# Mutating a minibinder against a nematode oxidoreductase domain

The surface this binder covered was built around two strands of the target, with loops and helices forming a rim. The target was an NADP-dependent oxidoreductase domain-containing protein from Rhabditida, possibly just one domain of it. The 89-residue minibinder laid a short strand of its own along the target's strands, with its helices alongside. Every structure and binding outcome here was computed, and none was measured.

Target sequence: MTKVAVPATTLSTGAKLPLLGLGTWQNDSQSIPLRTALDAGYRLIDTATVYGNEADIGAVLHEYISSEKIKREELFITTKLWCNHNRPDEVENEIKESLKKLQLDYVDLYLIHAPVTFKADQSGHDLDVCVEDTWKAMESVFHKGFTKAIGVSNFRADQIERIQKIAKIPIHNVQVECHLYFPQFKLQEVCNKYGITMTAYAPIGSPGRHECTQDMI

Starting binder: GRPKFGKNMSISINFSELFKIENDKEAFKEFAEAAAAQLQALLHAMAGDDEELAKEADEKVESIKTIKNAEDILKKTFEVMTEIMKKLQ

Each step mutated the template, meaning the best design up to that point, and was compared with it. Mutated positions always belong to the binder.

## The rim of the interface

Step 1 evaluated F to L at position 5 with S to K at position 16, and the prediction was unfavorable. Binder F5 had rested against target P33, which the leucine only grazed. Binder S16 had hydrogen-bonded to the backbone of target M198, whereas the lysine lost that bond and stretched toward target C191, N192 and I196. A short hydroxyl may suit this spot better, though the two mutations were not separated. Both were dropped.

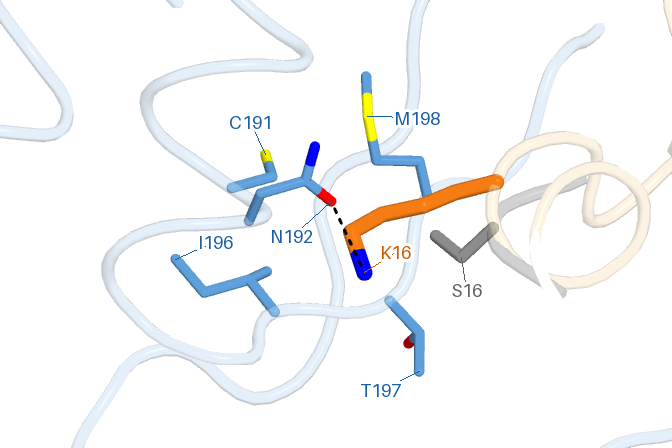
S to K at position 16 near target C191, N192 and M198, with the old side chain gray, the new one orange and target residues blue. These views use one predicted model apiece and draw its polar contacts as dashes; the text follows the consensus of the predictions, so the two can differ.

For step 2, A to T at position 41 with E to Q at position 71, the predicted change in binding was essentially nil. The larger threonine settled against target A40, which alanine had only brushed, while binder position 71 loosened its contact with target F182. These effects either were small or offset each other, and the template stayed.

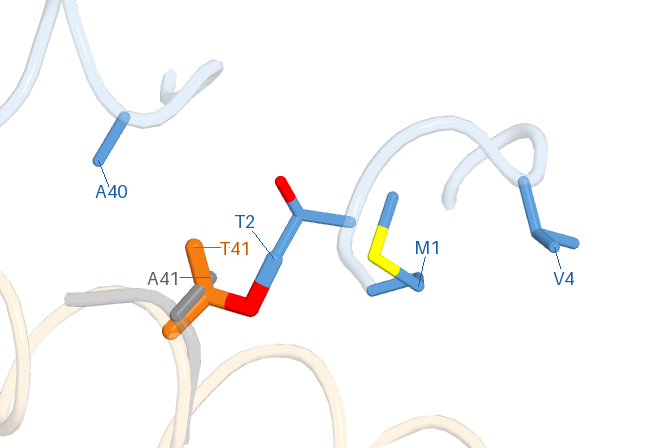
A to T at position 41, with target M1, T2, V4 and A40.

In step 3, K to R at position 86 did not appreciably alter predicted binding. The lysine had only skimmed target P207, and the arginine found no lasting partner. Exchanging positive side chains this far out seemed to matter little, so the lysine remained.

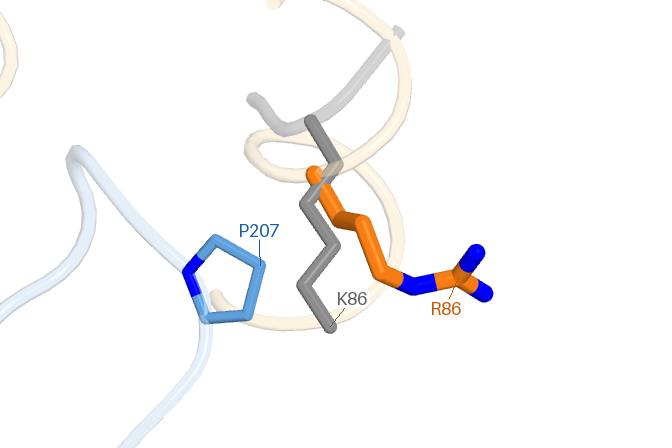
K to R at position 86, with target P207.

Introducing F to M at position 5 and Q to M at position 38 in step 4 left predicted binding intact. Binder position 5 let go of target P33. Binder M38 kept the contacts with target L20 and Y42, including a backbone hydrogen bond to the latter, and added target V4 and V6. Methionine suits such nonpolar neighbors, but the pair brought no net gain and was not kept.

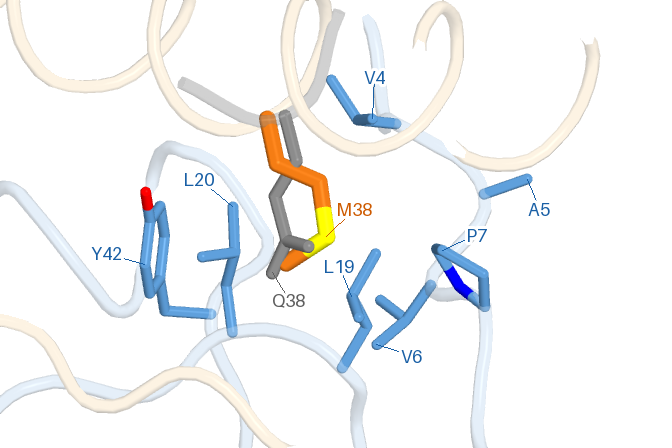
Q to M at position 38, with target V4, V6, L20 and Y42.

## Helix 1 and the binder's C-terminal end

The binder of step 5, bearing F to M at position 15 and M to Q at position 85, was predicted to engage the target less tightly than the template. Binder F15 had covered target M198, T199 and A200, and the methionine lost T199. Binder Q85 hardly reached target I204, where M85 had made nonpolar contact. The binder also moved, breaking the backbone bond from its M9 to target I204. Weaker packing at either site could have been responsible, and the template stood.

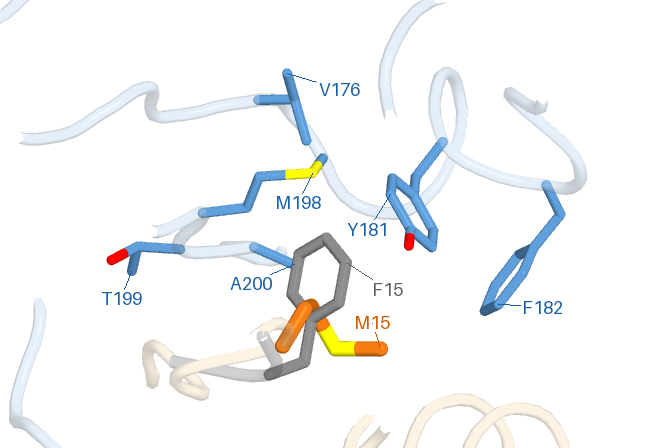
F to M at position 15, with target Y181, M198, T199 and A200.

The step 6 variant, F to W at position 15 with Q to Y at position 89, showed poorer predicted binding. The tryptophan reached target Q188 but gave up target T199 and the backbone bond to target M198. The tyrosine kept contact with target G205 and added S206. The bulky indole may have disturbed the strand pairing, although it was never tried alone. Neither mutation went forward.

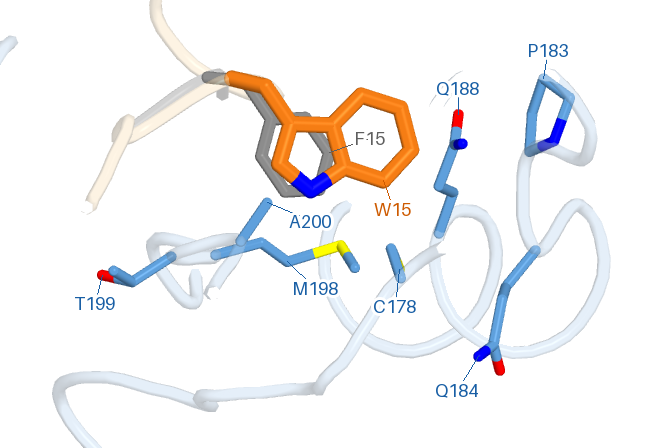
F to W at position 15, with target Q188, M198, T199 and A200.

Step 7 tested Q to E at position 89, and the computed call was neutral. The glutamine had lain against target G205, while the glutamate merely brushed target S206. The binder's terminal residue apparently contributed little, and the template was unchanged.

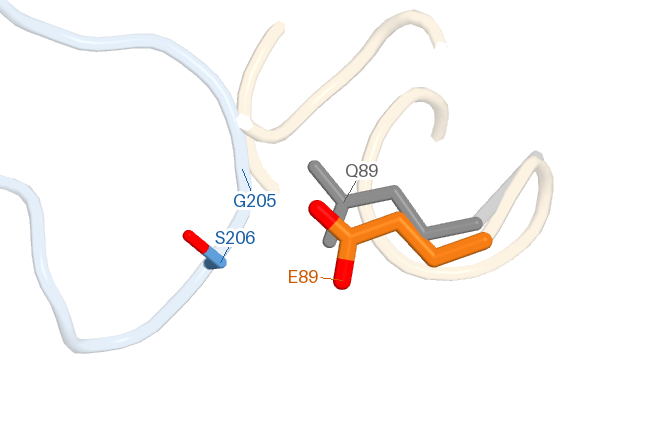
Q to E at position 89, with target G205 and S206.

## The binder's strand and its neighbors

For step 8, I to Q at position 13 with A to L at position 35, the predicted change was a decrease in binding. Binder Q13 retained both the contact with target L20 and the backbone bond to target A200, and binder L35 pressed more closely on target L19 and L20. The contacts alone did not explain the loss. A polar amide beside a leucine, or crowding by the larger residue at 35, could have cost something. Both were discarded.

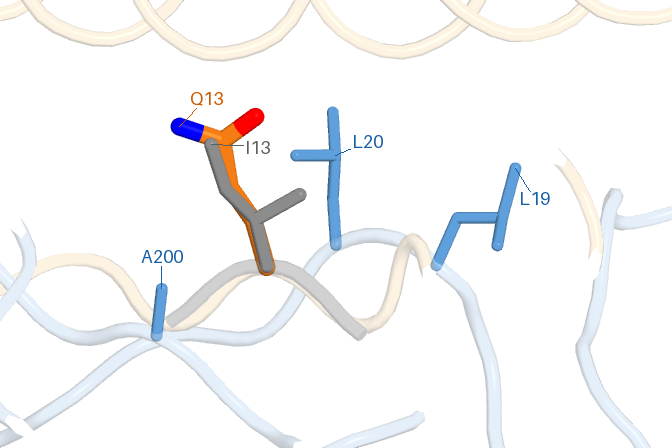
I to Q at position 13, with target L19, L20 and A200.

In step 9, E to D at position 17 made no real difference to modelled binding. The shorter acid hydrogen-bonded to target T9, which the glutamate had hardly touched. An exposed hydrogen bond competes with water, which may be why it earned nothing. The template kept its glutamate.

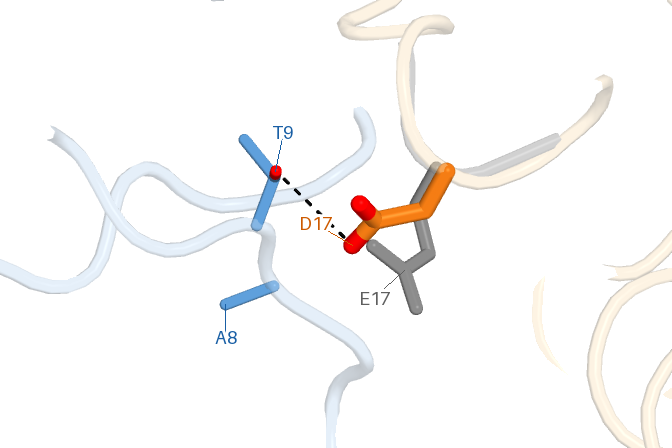
E to D at position 17, with target A8 and T9.

Introducing A to S at position 34 in step 10 lowered predicted binding. Both side chains sat against target P7, so the contacts offered no explanation. A hydroxyl is plausibly a poorer neighbor for a proline ring, and serine also favors a helix less than alanine does. The alanine stayed.

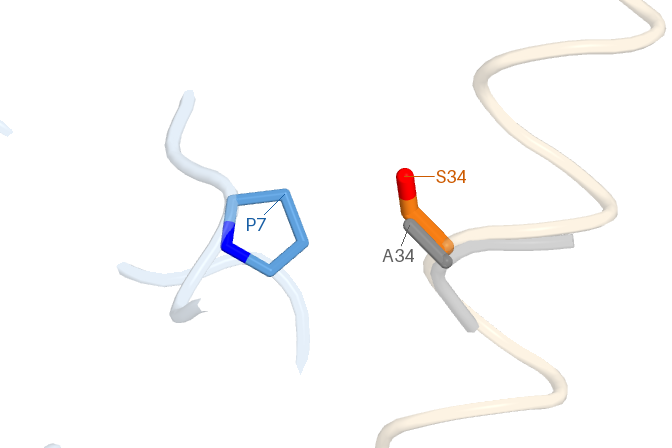
A to S at position 34, with target P7.

With F to K at position 5 and M to L at position 85, the step 11 binder was expected to hold the target about as tightly as the template. The lysine abandoned target P33, while the leucine preserved the nonpolar contact with target I204. Together with step 4, this suggested that the contact with P33 was dispensable. The pair was not adopted.

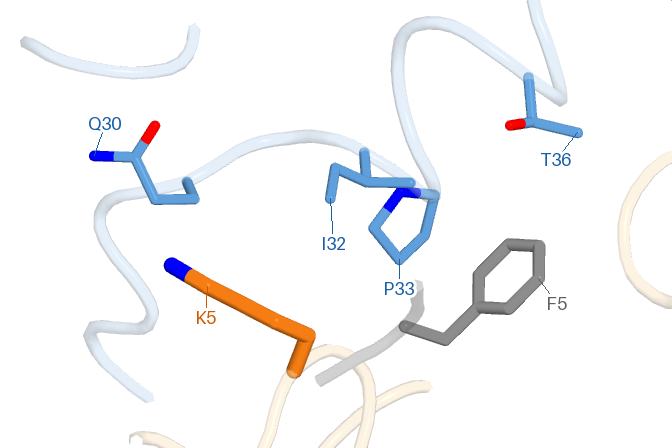
F to K at position 5, with target Q30, I32, P33 and T36.

The step 12 variant, K to R at position 7 with F to L at position 15, showed essentially unchanged predicted binding. Binder position 7 touched the target only lightly with either residue. The leucine kept the backbone bond to target M198, covered the same target residues as phenylalanine and added target Y181. An aromatic ring therefore seemed unnecessary at 15, but the template stayed as it was.

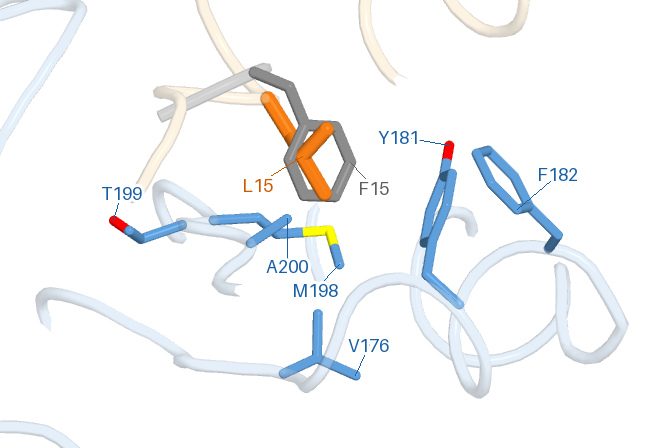
F to L at position 15, with target Y181, M198, T199 and A200.

## Helix 4 and the strand pairing

Step 13 evaluated F to Q at position 78, and the prediction was favorable. The phenylalanine had lain across target C178, A200, Y201 and A202. The glutamine instead touched target A202 and I204 and hydrogen-bonded to the backbone of target P203.

The binder's strand also slid along the target. Binder S10 switched its backbone partner from target G23 to W25, and binder I11 from target A202 to I204. Removing the ring may have made room for this arrangement, with the amide satisfying a backbone group. This design became the template.

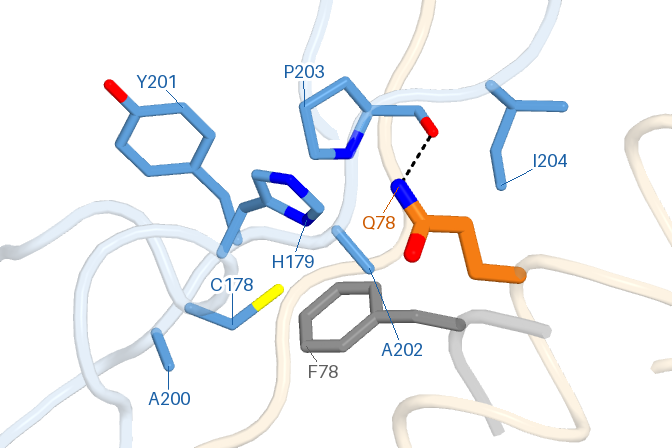
F to Q at position 78, with target C178, A202, P203 and I204.

For step 14, F to Y at position 5 with E to I at position 17, the predicted change was a large drop in binding. The tyrosine gained contacts with target I32 and P33 and a hydrogen bond to target T36. In this template, however, binder E17 had touched target T9 and T197 and hydrogen-bonded with the backbone of target M198. The isoleucine lost all of that, and the strand slipped back toward its earlier pairing. Losing that anchor was a plausible cause, though not an isolated one. Both mutations were dropped.

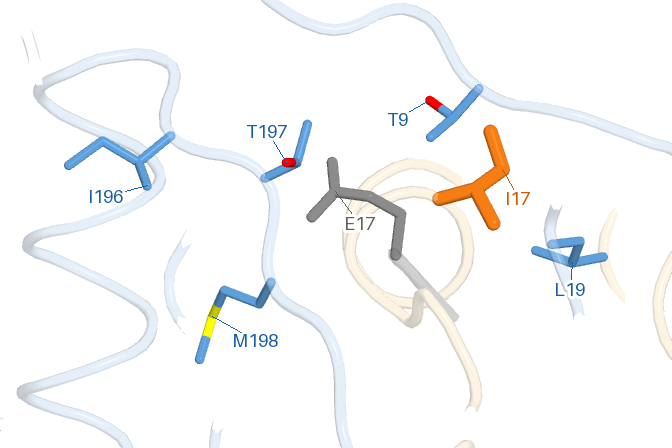
E to I at position 17, with target T9, L19, T197 and M198.

In step 15, N to H at position 14 together with L to G at position 42 sharply reduced predicted binding. Binder N14 had paired with the backbone of target G21 and touched target T199 and Y201. The histidine ended up by target G23 and W25, with the binder docked in a different way. Glycine erased the contacts that binder L42 had made with target T36, A37 and Y42, and it tends to destabilize helices. Either mutation could have dislodged the binder, and neither was kept.

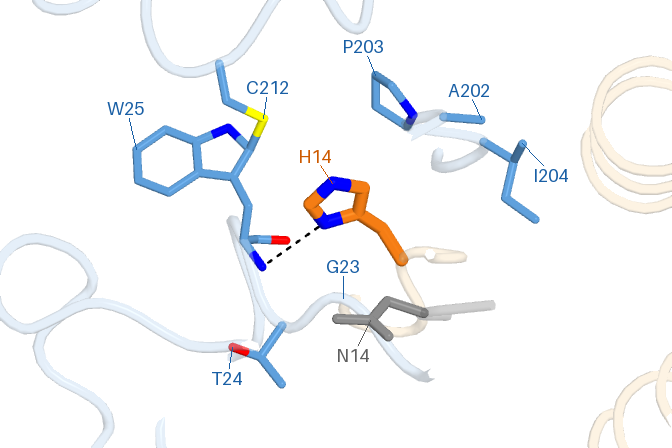
N to H at position 14, with the old binder overlaid on the new pose near target G23, T24 and W25.

Introducing F to I at position 15 in step 16 weakened predicted binding. In this template the phenylalanine touched target L20 and paired with the backbone of target A200. The isoleucine paired with target M198 instead, beside target Y181, and binder S10 lost its bond to target W25. The beta-branched side chain may have favored a less productive alignment, so the phenylalanine stayed.

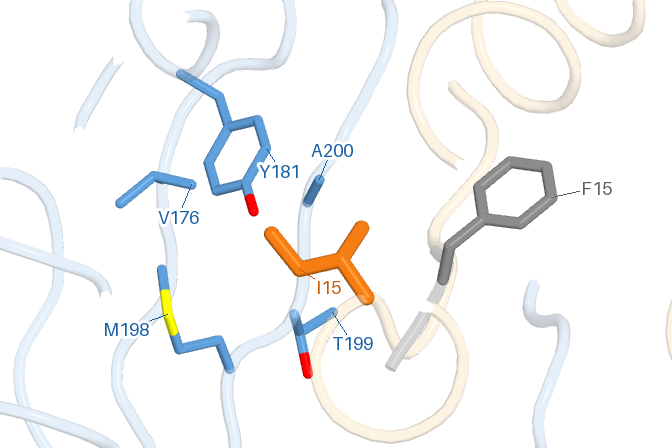
F to I at position 15, with the old binder overlaid on the new pose near target Y181, M198 and A200.

The binder of step 17, bearing F to Y at position 5 and S to H at position 12, was predicted to engage the target more tightly than the template. Position 5 had no persistent target contact before or after. Binder S12 had touched target Y201, while the histidine spread across target G23, Y201 and P203. The binder moved again, with its residue 12 changing backbone partner from target G23 to G21 and its I11 gaining target Y42. The ring probably filled space that serine had left open, although the histidine was not tested alone. Both mutations were kept.

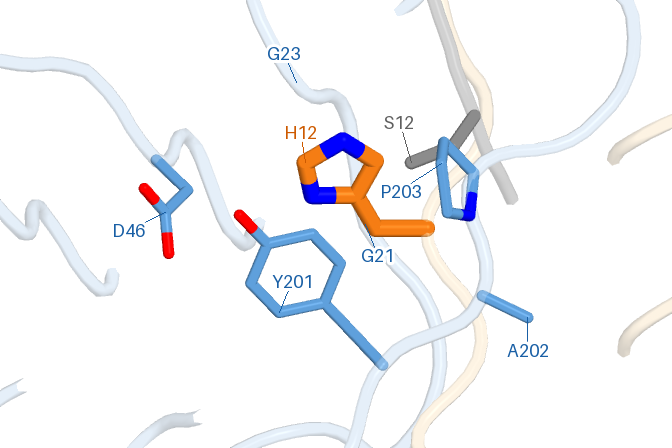
S to H at position 12, with the old binder overlaid on the new pose near target G21, G23, Y201 and P203.

## The whole interface

The best design came from step 17 and carried F to Y at position 5, S to H at position 12 and F to Q at position 78. Its predicted binding was far better than that of the starting binder, and its interface was modelled with confidence.

Final binder: GRPKYGKNMSIHINFSELFKIENDKEAFKEFAEAAAAQLQALLHAMAGDDEELAKEADEKVESIKTIKNAEDILKKTQEVMTEIMKKLQ

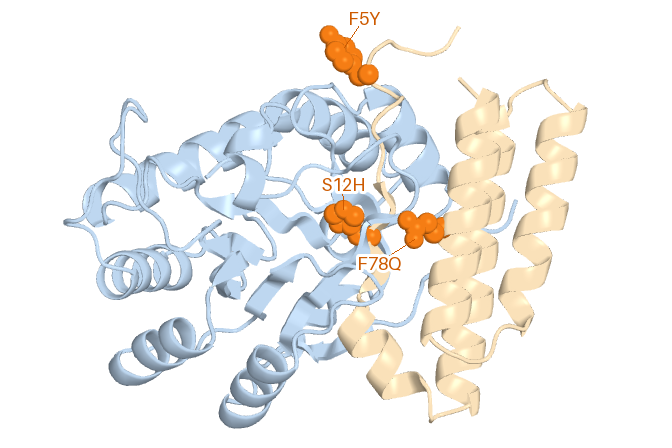
The final complex, with the target pale blue, the binder pale orange and the side chains that differ from the start as orange spheres.

The predictions favored a binder strand hydrogen-bonded through its backbone on both sides. Binder S10, H12 and N14 paired with target G23, G21 and L19, and binder I11, I13 and F15 with target I204, A202 and A200. The favored design had nonpolar side chains at 11 and 13 against target L20 and I204, histidine at 12, and glutamine in place of the aromatic ring at 78.

Around that core, the predictions supported phenylalanine at binder position 15 (leucine was tolerated in the starting template), a small polar residue at 16, an acid at 17, alanine at 34, and nonpolar side chains at 42 and 85. Positions 5, 86 and 89 appeared forgiving.

Serine at 34 and isoleucine at 15 were each disfavored on their own. Lysine at 16, glutamine at 13 or 85, leucine at 35, methionine or tryptophan at 15, isoleucine at 17, histidine at 14 and glycine at 42 appeared only in losing pairs, so the predictions argued against them with less certainty.